The target was a bacterial cupin type-2 domain-containing protein.

Target sequence: MRHVVSMEELIWKPFSVENSNGYEFQFGVVASDFTNAYSVDYVRVAPGGYSPVHIDPDNHAFYFMSGAGTVTIAGKVHAVGPGSIVKIPFGALHSIENTGQEYLVFMTIYDPPRSRG

Starting antibody Fv, with each chain numbered sequentially: VH: EVQLQESGPSLVKPSQTLSLTCSVTGDSVTNDYWSWIRKFPGNKLEYMGYILPSGRTHYHPSLKSRISITRDTSKNQYYLQLNSVTTEDTATYYCASEFSMVWGAGTTVTVSS VL: DIVLTQSPATLSVTPGDSVSLSCRASQSISFELHWYQQKSHESPRLLIKYSSIRESGIPSRFSGSGSGTDFTLSINSVETEDFGMYFCQQTYTGNQTFGGGTKLEIK

Here is the predicted structure of the unmutated complex.
């Protein structure tokens, strides 16, 4: 297990689900080689990018690192940027838009952990 | 409670633009993804696109060259424009919300000369 | 686009029968599958969201199950008001799609 890894060493992979516009992932930044209690991915959304309205089968949290955007949760639109923390409970409808001119970059933490592809 | 109501012409001639209005009550047109869906004769449903809270739009690729979805926040309405219609665009058109999952009653549009 | 295949196309039953309607997705959509009922000249009525969550006001005789690619809507003891069209919808992608529908009709 490597103890220290930089984001620049990892490969951004496109989100495979159609019409998630401009989504890319660095999967398994923290994964089962370290813990089975949670997992962590990095996500970036290109300028003009967005997600569908959806729910997920886990609790997950976002920590926004750069860029500007919105998170819509339970029908309310919230501005996000560097330092924003967003908590998405299991079953909560949500979506994300990049409203800025740069990549919107965030860490996402999953409980229970997601399987790394 | 969110309610949606479609309005517009029931008959449009080929090559013209189909224009429909959705009036939204019980929520702001900026608080959801507001969509248009149509049902063809024979009960086939097609998802056409939506307008996001930011005002950005998403369109089904097959319609992208002809479709426009816009809104007027002061009237709490959003709109469909479909250019260069043909008889194949004859359908019942619905407006719908993505978060609340509510549909309007639908309006039937016939495209014929 | 994700294809949703509903079967059977038509289901003829007597009130009191219990039935199951199938919706199969061409690829995994997790649990983002919704069931609607539509009667003639009415707006679609949401029955079940996210595979198994019954919408408020929907009778308990309706239930849903499944995940991934295979989904089922079950109706215990069909009532006369239940006849009509049933269709599934996936919202896993922004290019949402619908099944072709199942017509539930009186035998």

All structures and binding outcomes here were computed, and none was measured in an experiment.

The first variant, heavy T30L/light F31Y, was a poorer predicted binder than the starting design. Heavy Thr30 in CDR-H1 had only grazed target Val77, while light Phe31 in CDR-L1 had rested against target Ile55, Asp56 and Pro57. The swaps added greasy bulk at the first site and a hydroxyl at the second. The variant could not be placed reliably on the target, and either swap may have been responsible.

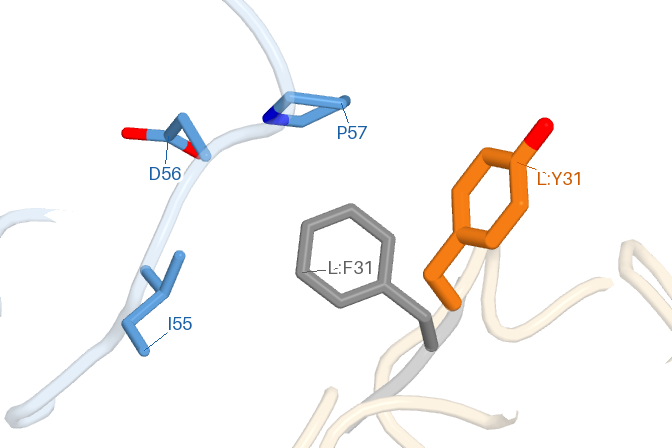
Light F31Y beside target Ile55, Asp56 and Pro57, with the old side chain in gray, the new one in orange and target residues in blue. Each close-up shows one of several predicted models, with close polar atoms joined by dashes; the text goes by what most predictions agree on, which may be fewer bonds.

Heavy Y33S/L52F also gave a poorer predicted binder. Heavy Tyr33 in CDR-H1 had lain against target Val53 and Ser95, hydrogen bonding to Ser95 and the backbone of Ser51. Heavy Leu52 in CDR-H2 had touched target Tyr50 and Glu97. Serine probably could not reach the tyrosine's partners, and phenylalanine may have crowded its neighbors, but no dependable complex emerged to show either effect.

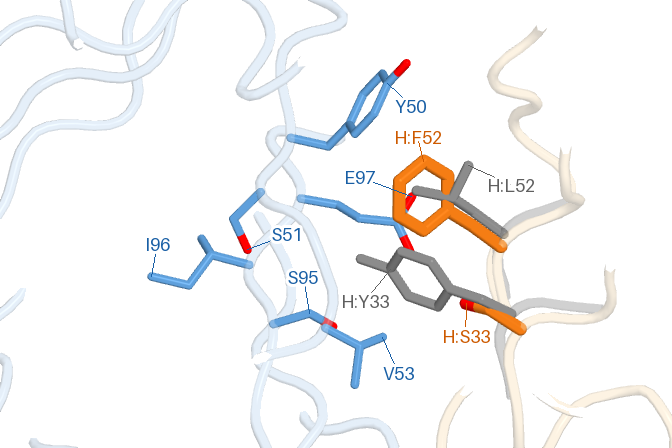
Heavy Y33S/L52F overlaid on the earlier pose, near target Tyr50, Ser51, Val53, Ser95 and Glu97.

With heavy P53N, the antibody was a poorer predicted binder. Heavy Pro53 in CDR-H2 had made a nonpolar contact with target Val77, and the variant's position on the target was uncertain. Asparagine is polar and leaves the backbone freer than proline does, so the swap may have cost both that contact and the shape of the loop.

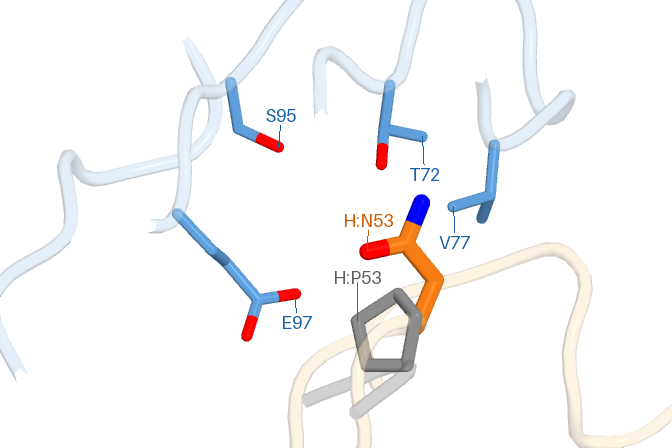
Heavy P53N overlaid on the earlier pose, near target Thr72, Val77, Ser95 and Glu97.

Light T93F produced a better predicted binder and became the working design. In CDR-L3, light Thr93 had touched only target Glu18, whereas the phenylalanine reached target Phe15, Val17, Pro52 and His54. A backbone hydrogen bond between light Gly94 and target Glu18 was lost. Covering this largely hydrophobic patch with an aromatic ring appears to have more than repaid that loss.

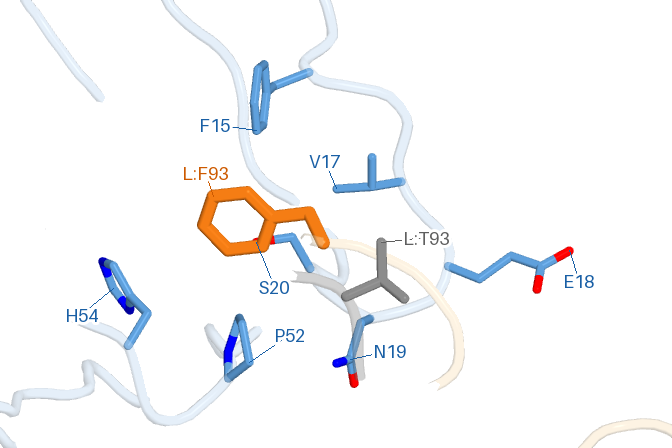
Light T93F among target Phe15, Val17, Glu18, Pro52 and His54.

Heavy E98L was a much poorer predicted binder than the working design. Heavy Glu98 in CDR-H3 had sat against target Val53, a partner that leucine would seem to suit, yet the variant found no convincing placement. The contact alone did not explain this. The glutamate may have supported the antibody's own loop structure, or the branched leucine may have fitted badly.

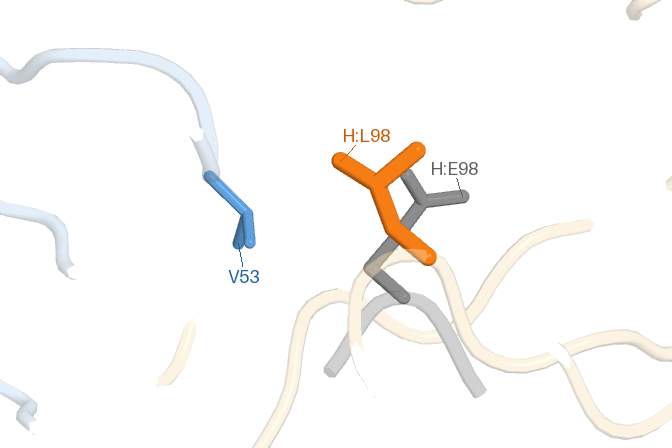
Heavy E98L overlaid on the earlier pose, beside target Val53.

Light Y50F made a better predicted binder and was carried forward with light T93F. This CDR-L2 ring lay against target Ile55 and Leu93 both before and after the swap, and elsewhere heavy His58 picked up a contact with target Asn19. The tyrosine had made no hydrogen bond to the target, so shedding its hydroxyl plausibly suited the two aliphatic neighbors, although the unchanged local contacts left the reason open.

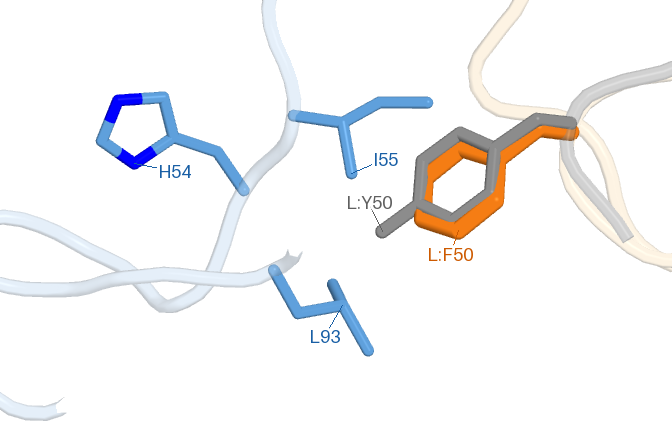
Light Y50F beside target His54, Ile55 and Leu93.

Heavy Y33H was about as good a predicted binder as the working design and was not kept. Like the tyrosine in that design, histidine touched target Pro52 and Val53 and hydrogen bonded to Ser95. It gave up the bond to the target Ser51 backbone and the close packing against Ser95, while heavy Arg56 gained a salt bridge with target Glu97. A smaller polar ring apparently did much of the same job, with the salt bridge perhaps making up the difference.

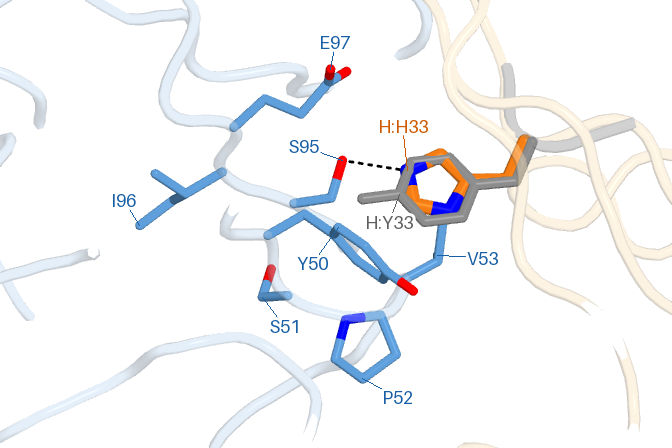
Heavy Y33H near target Ser51, Pro52, Val53, Ser95 and Glu97.

The heavy L52F/F99D variant was a far poorer predicted binder. Heavy Phe99 in CDR-H3 had nestled among target Val53, Thr72, Leu93 and His94, and heavy Leu52 still met target Tyr50 and Glu97. No trustworthy arrangement was found after the swaps. Replacing a well-surrounded ring with a small charged group is likely to be costly, but its effect could not be separated from that of the larger residue at heavy position 52.

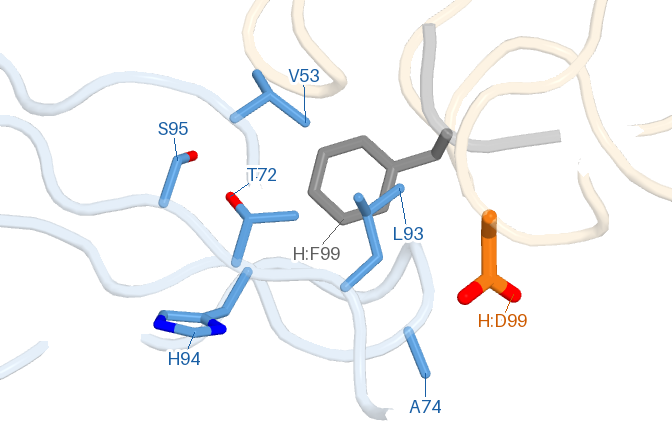
Heavy F99D near target Val53, Thr72, Leu93 and His94.

Heavy N31G/Y33S was likewise a much poorer predicted binder, with no well-defined binding mode. Heavy Asn31 in CDR-H1 had just brushed target Thr72, Gly75 and Val77, so losing the ring and hydrogen bonds of heavy Tyr33 seemed the likelier cause. Glycine could also have loosened the loop, however, and Y33S was not tested alone.

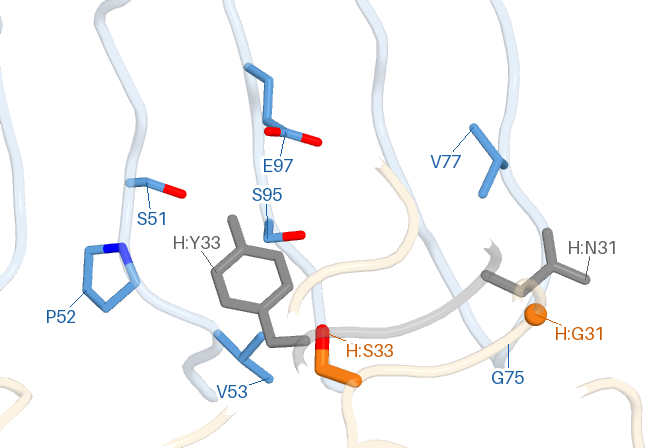
Heavy N31G/Y33S near target Ser51, Pro52, Val53, Gly75, Val77 and Ser95.

On its own, heavy Y33D yielded a far poorer predicted binder. The tyrosine's contacts with target Ser51, Pro52, Val53 and Ser95 gave way to an unreliable model of the complex. Aspartate can accept hydrogen bonds, but it is short, charged and has no flat face to lay against proline and valine. Given that histidine had been tolerated, this site seemed to need a ring as well as a polar group.

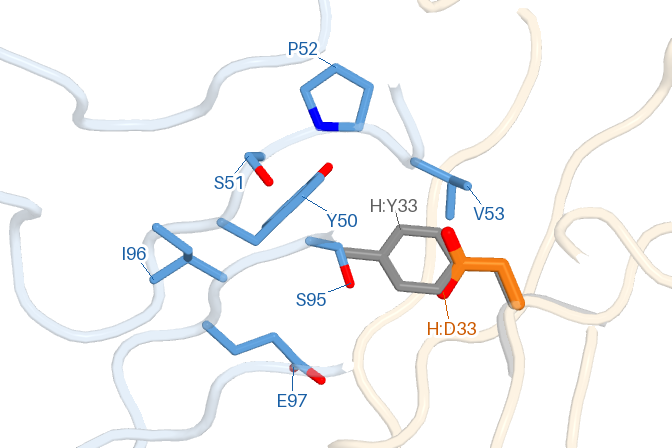
Heavy Y33D overlaid on the earlier pose, near target Ser51, Pro52, Val53 and Ser95.

Heavy L52Y left the antibody a much poorer predicted binder. The leucine had fitted against target Tyr50 and Glu97, and although tyrosine could in principle stack with one and hydrogen bond to the other, the variant did not settle into a credible pose. The space may have been too tight for a ring, which would also fit both variants containing L52F.

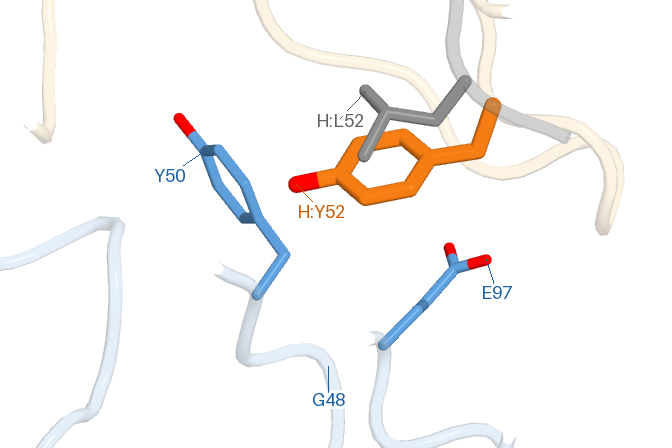
Heavy L52Y beside target Gly48, Tyr50 and Glu97.

A far poorer predicted binder also came from heavy N31W. The asparagine's glancing contacts with target Thr72, Gly75 and Val77 might have suggested room to grow, but the tryptophan variant could not be positioned with confidence. Those slight contacts did not account for so large a drop. The indole may have clashed with the target or disturbed CDR-H1.

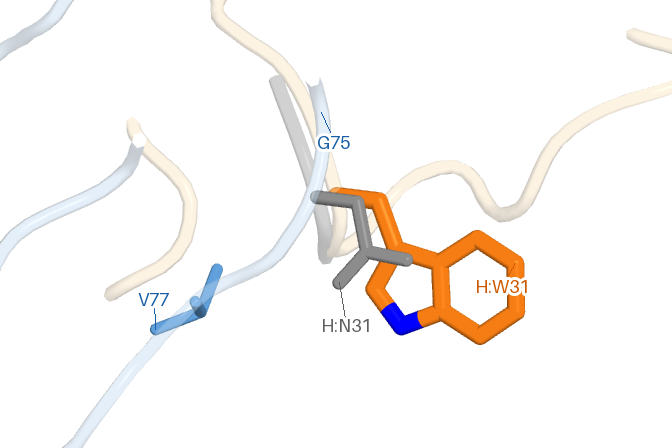
Heavy N31W beside target Gly75 and Val77.

Heavy S54L was a much poorer predicted binder, and its orientation on the target was unresolved. Heavy Ser54 in CDR-H2 had hydrogen bonded to target Glu97 through both its side chain and its backbone. Leucine removed the hydroxyl and introduced a bulky nonpolar group where the carboxylate had been held, probably depriving that charge of a well-placed partner.

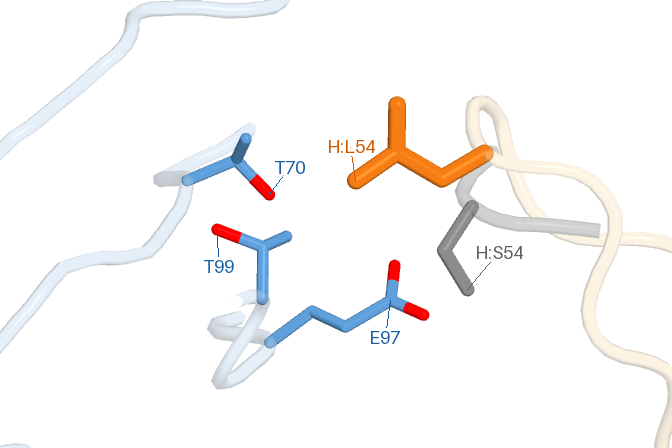
Heavy S54L near target Thr70, Glu97 and Thr99.

Heavy L52T, too, was a far poorer predicted binder. No reliable complex was obtained once threonine replaced the leucine beside target Tyr50 and Glu97. Being shorter and more polar, it may have left the tyrosine ring poorly covered. Since both larger and smaller replacements had fared badly, the site appeared to favor leucine's particular size and shape.

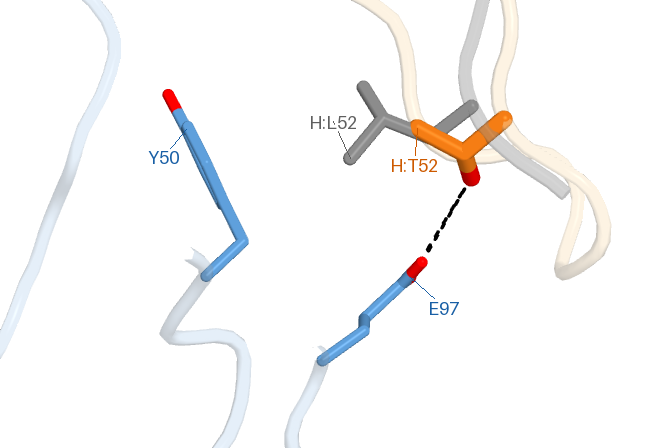
Heavy L52T beside target Tyr50 and Glu97.

Light S30D/E32S was a much better predicted binder and became the working design. In CDR-L1, light Glu32 had only skimmed target His54 and Ile55, and its replacement made no lasting target contact. Neither did serine or aspartate at light position 30. The differences lay elsewhere: heavy Tyr50 gained a hydrogen bond to target Tyr50, light Phe93 reached target Asn21, and light Gly94 formed a backbone hydrogen bond with target Asn19. Contacts of heavy Tyr33 with target Pro52 and heavy His58 with target Asn19 disappeared. Moving the negative charge along the loop and shortening residue 32 may have let the antibody seat differently, but neither swap could be credited alone.

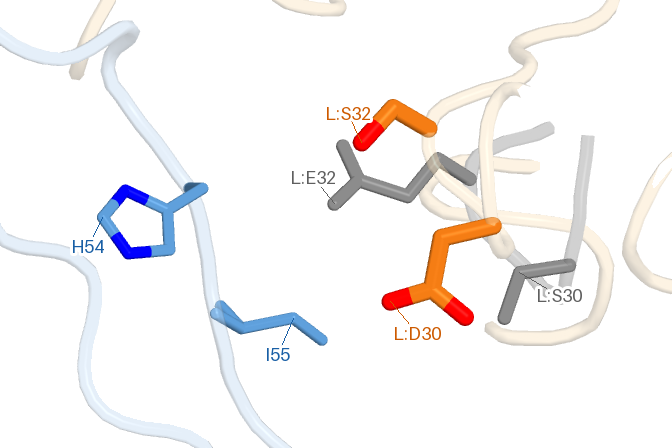
Light S30D/E32S near target His54 and Ile55.

Heavy Y33R/light G94A was a far poorer predicted binder than this working design. Heavy Tyr33 had lain against target Tyr50, Val53 and Ser95 while keeping its hydrogen bonds to Ser51 and Ser95. Light Gly94 in CDR-L3 had used its backbone to bond with target Asn19 and Asn21. The variant lacked a credible binding mode. Flexible, charged arginine may have been a poor stand-in for the ring, or alanine's methyl may have hindered the close approach of the backbone.

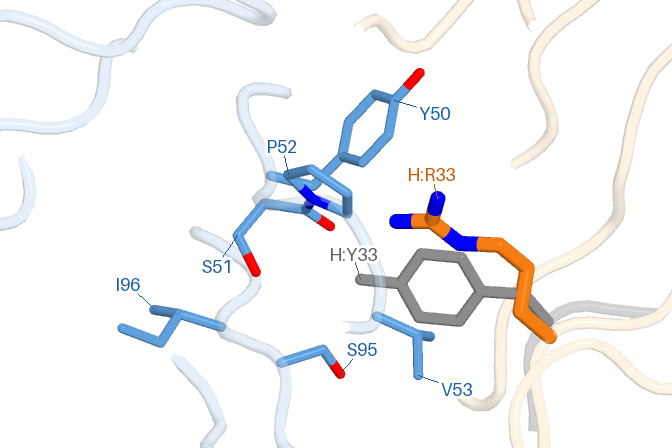
Heavy Y33R overlaid on the earlier pose, near target Tyr50, Ser51, Val53 and Ser95.

The best design overall carried light S30D/E32S/Y50F/T93F with an unchanged heavy chain. It was a much better predicted binder than the starting design, though its modelled interface was only moderately confident.

Final sequences: VH: EVQLQESGPSLVKPSQTLSLTCSVTGDSVTNDYWSWIRKFPGNKLEYMGYILPSGRTHYHPSLKSRISITRDTSKNQYYLQLNSVTTEDTATYYCASEFSMVWGAGTTVTVSS VL: DIVLTQSPATLSVTPGDSVSLSCRASQSIDFSLHWYQQKSHESPRLLIKFSSIRESGIPSRFSGSGSGTDFTLSINSVETEDFGMYFCQQTYFGNQTFGGGTKLEIK

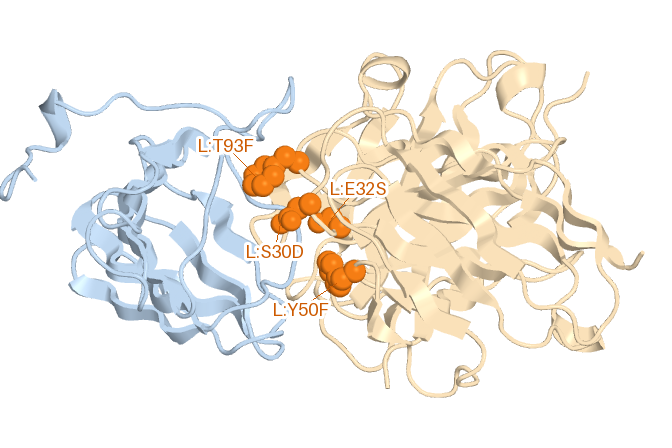
The whole final complex, with the target in pale blue, the antibody in pale orange and side chains that differ from the start as orange spheres.

The predictions favored a heavy chain that closely matched the target surface around Tyr50, Val53, Ser95 and Glu97. Heavy position 33 needed a ring able to hydrogen bond, either tyrosine or histidine. Leucine was preferred at heavy 52, proline at heavy 53 against target Val77, and serine at heavy 54 to hold target Glu97. Heavy Glu98 and Phe99 both met target Val53 and were best left in place, though the latter was changed only alongside another swap.

On the light chain, the predictions favored phenylalanine at position 50 against target Ile55 and Leu93, and at position 93, where the ring finally lay among target Phe15, Ser20, Asn21, Tyr23 and Pro52. They also favored light Asp30 and Ser32 as a pair. Light Phe31 covered target Ile55 to Pro57 and light Gly94 supplied backbone hydrogen bonds, but neither was tested singly. The changes to avoid, by these predictions, were short or charged side chains at heavy 33, rings or threonine at heavy 52, asparagine at heavy 53, tryptophan at heavy 31, and leucine in place of heavy Ser54 or Glu98.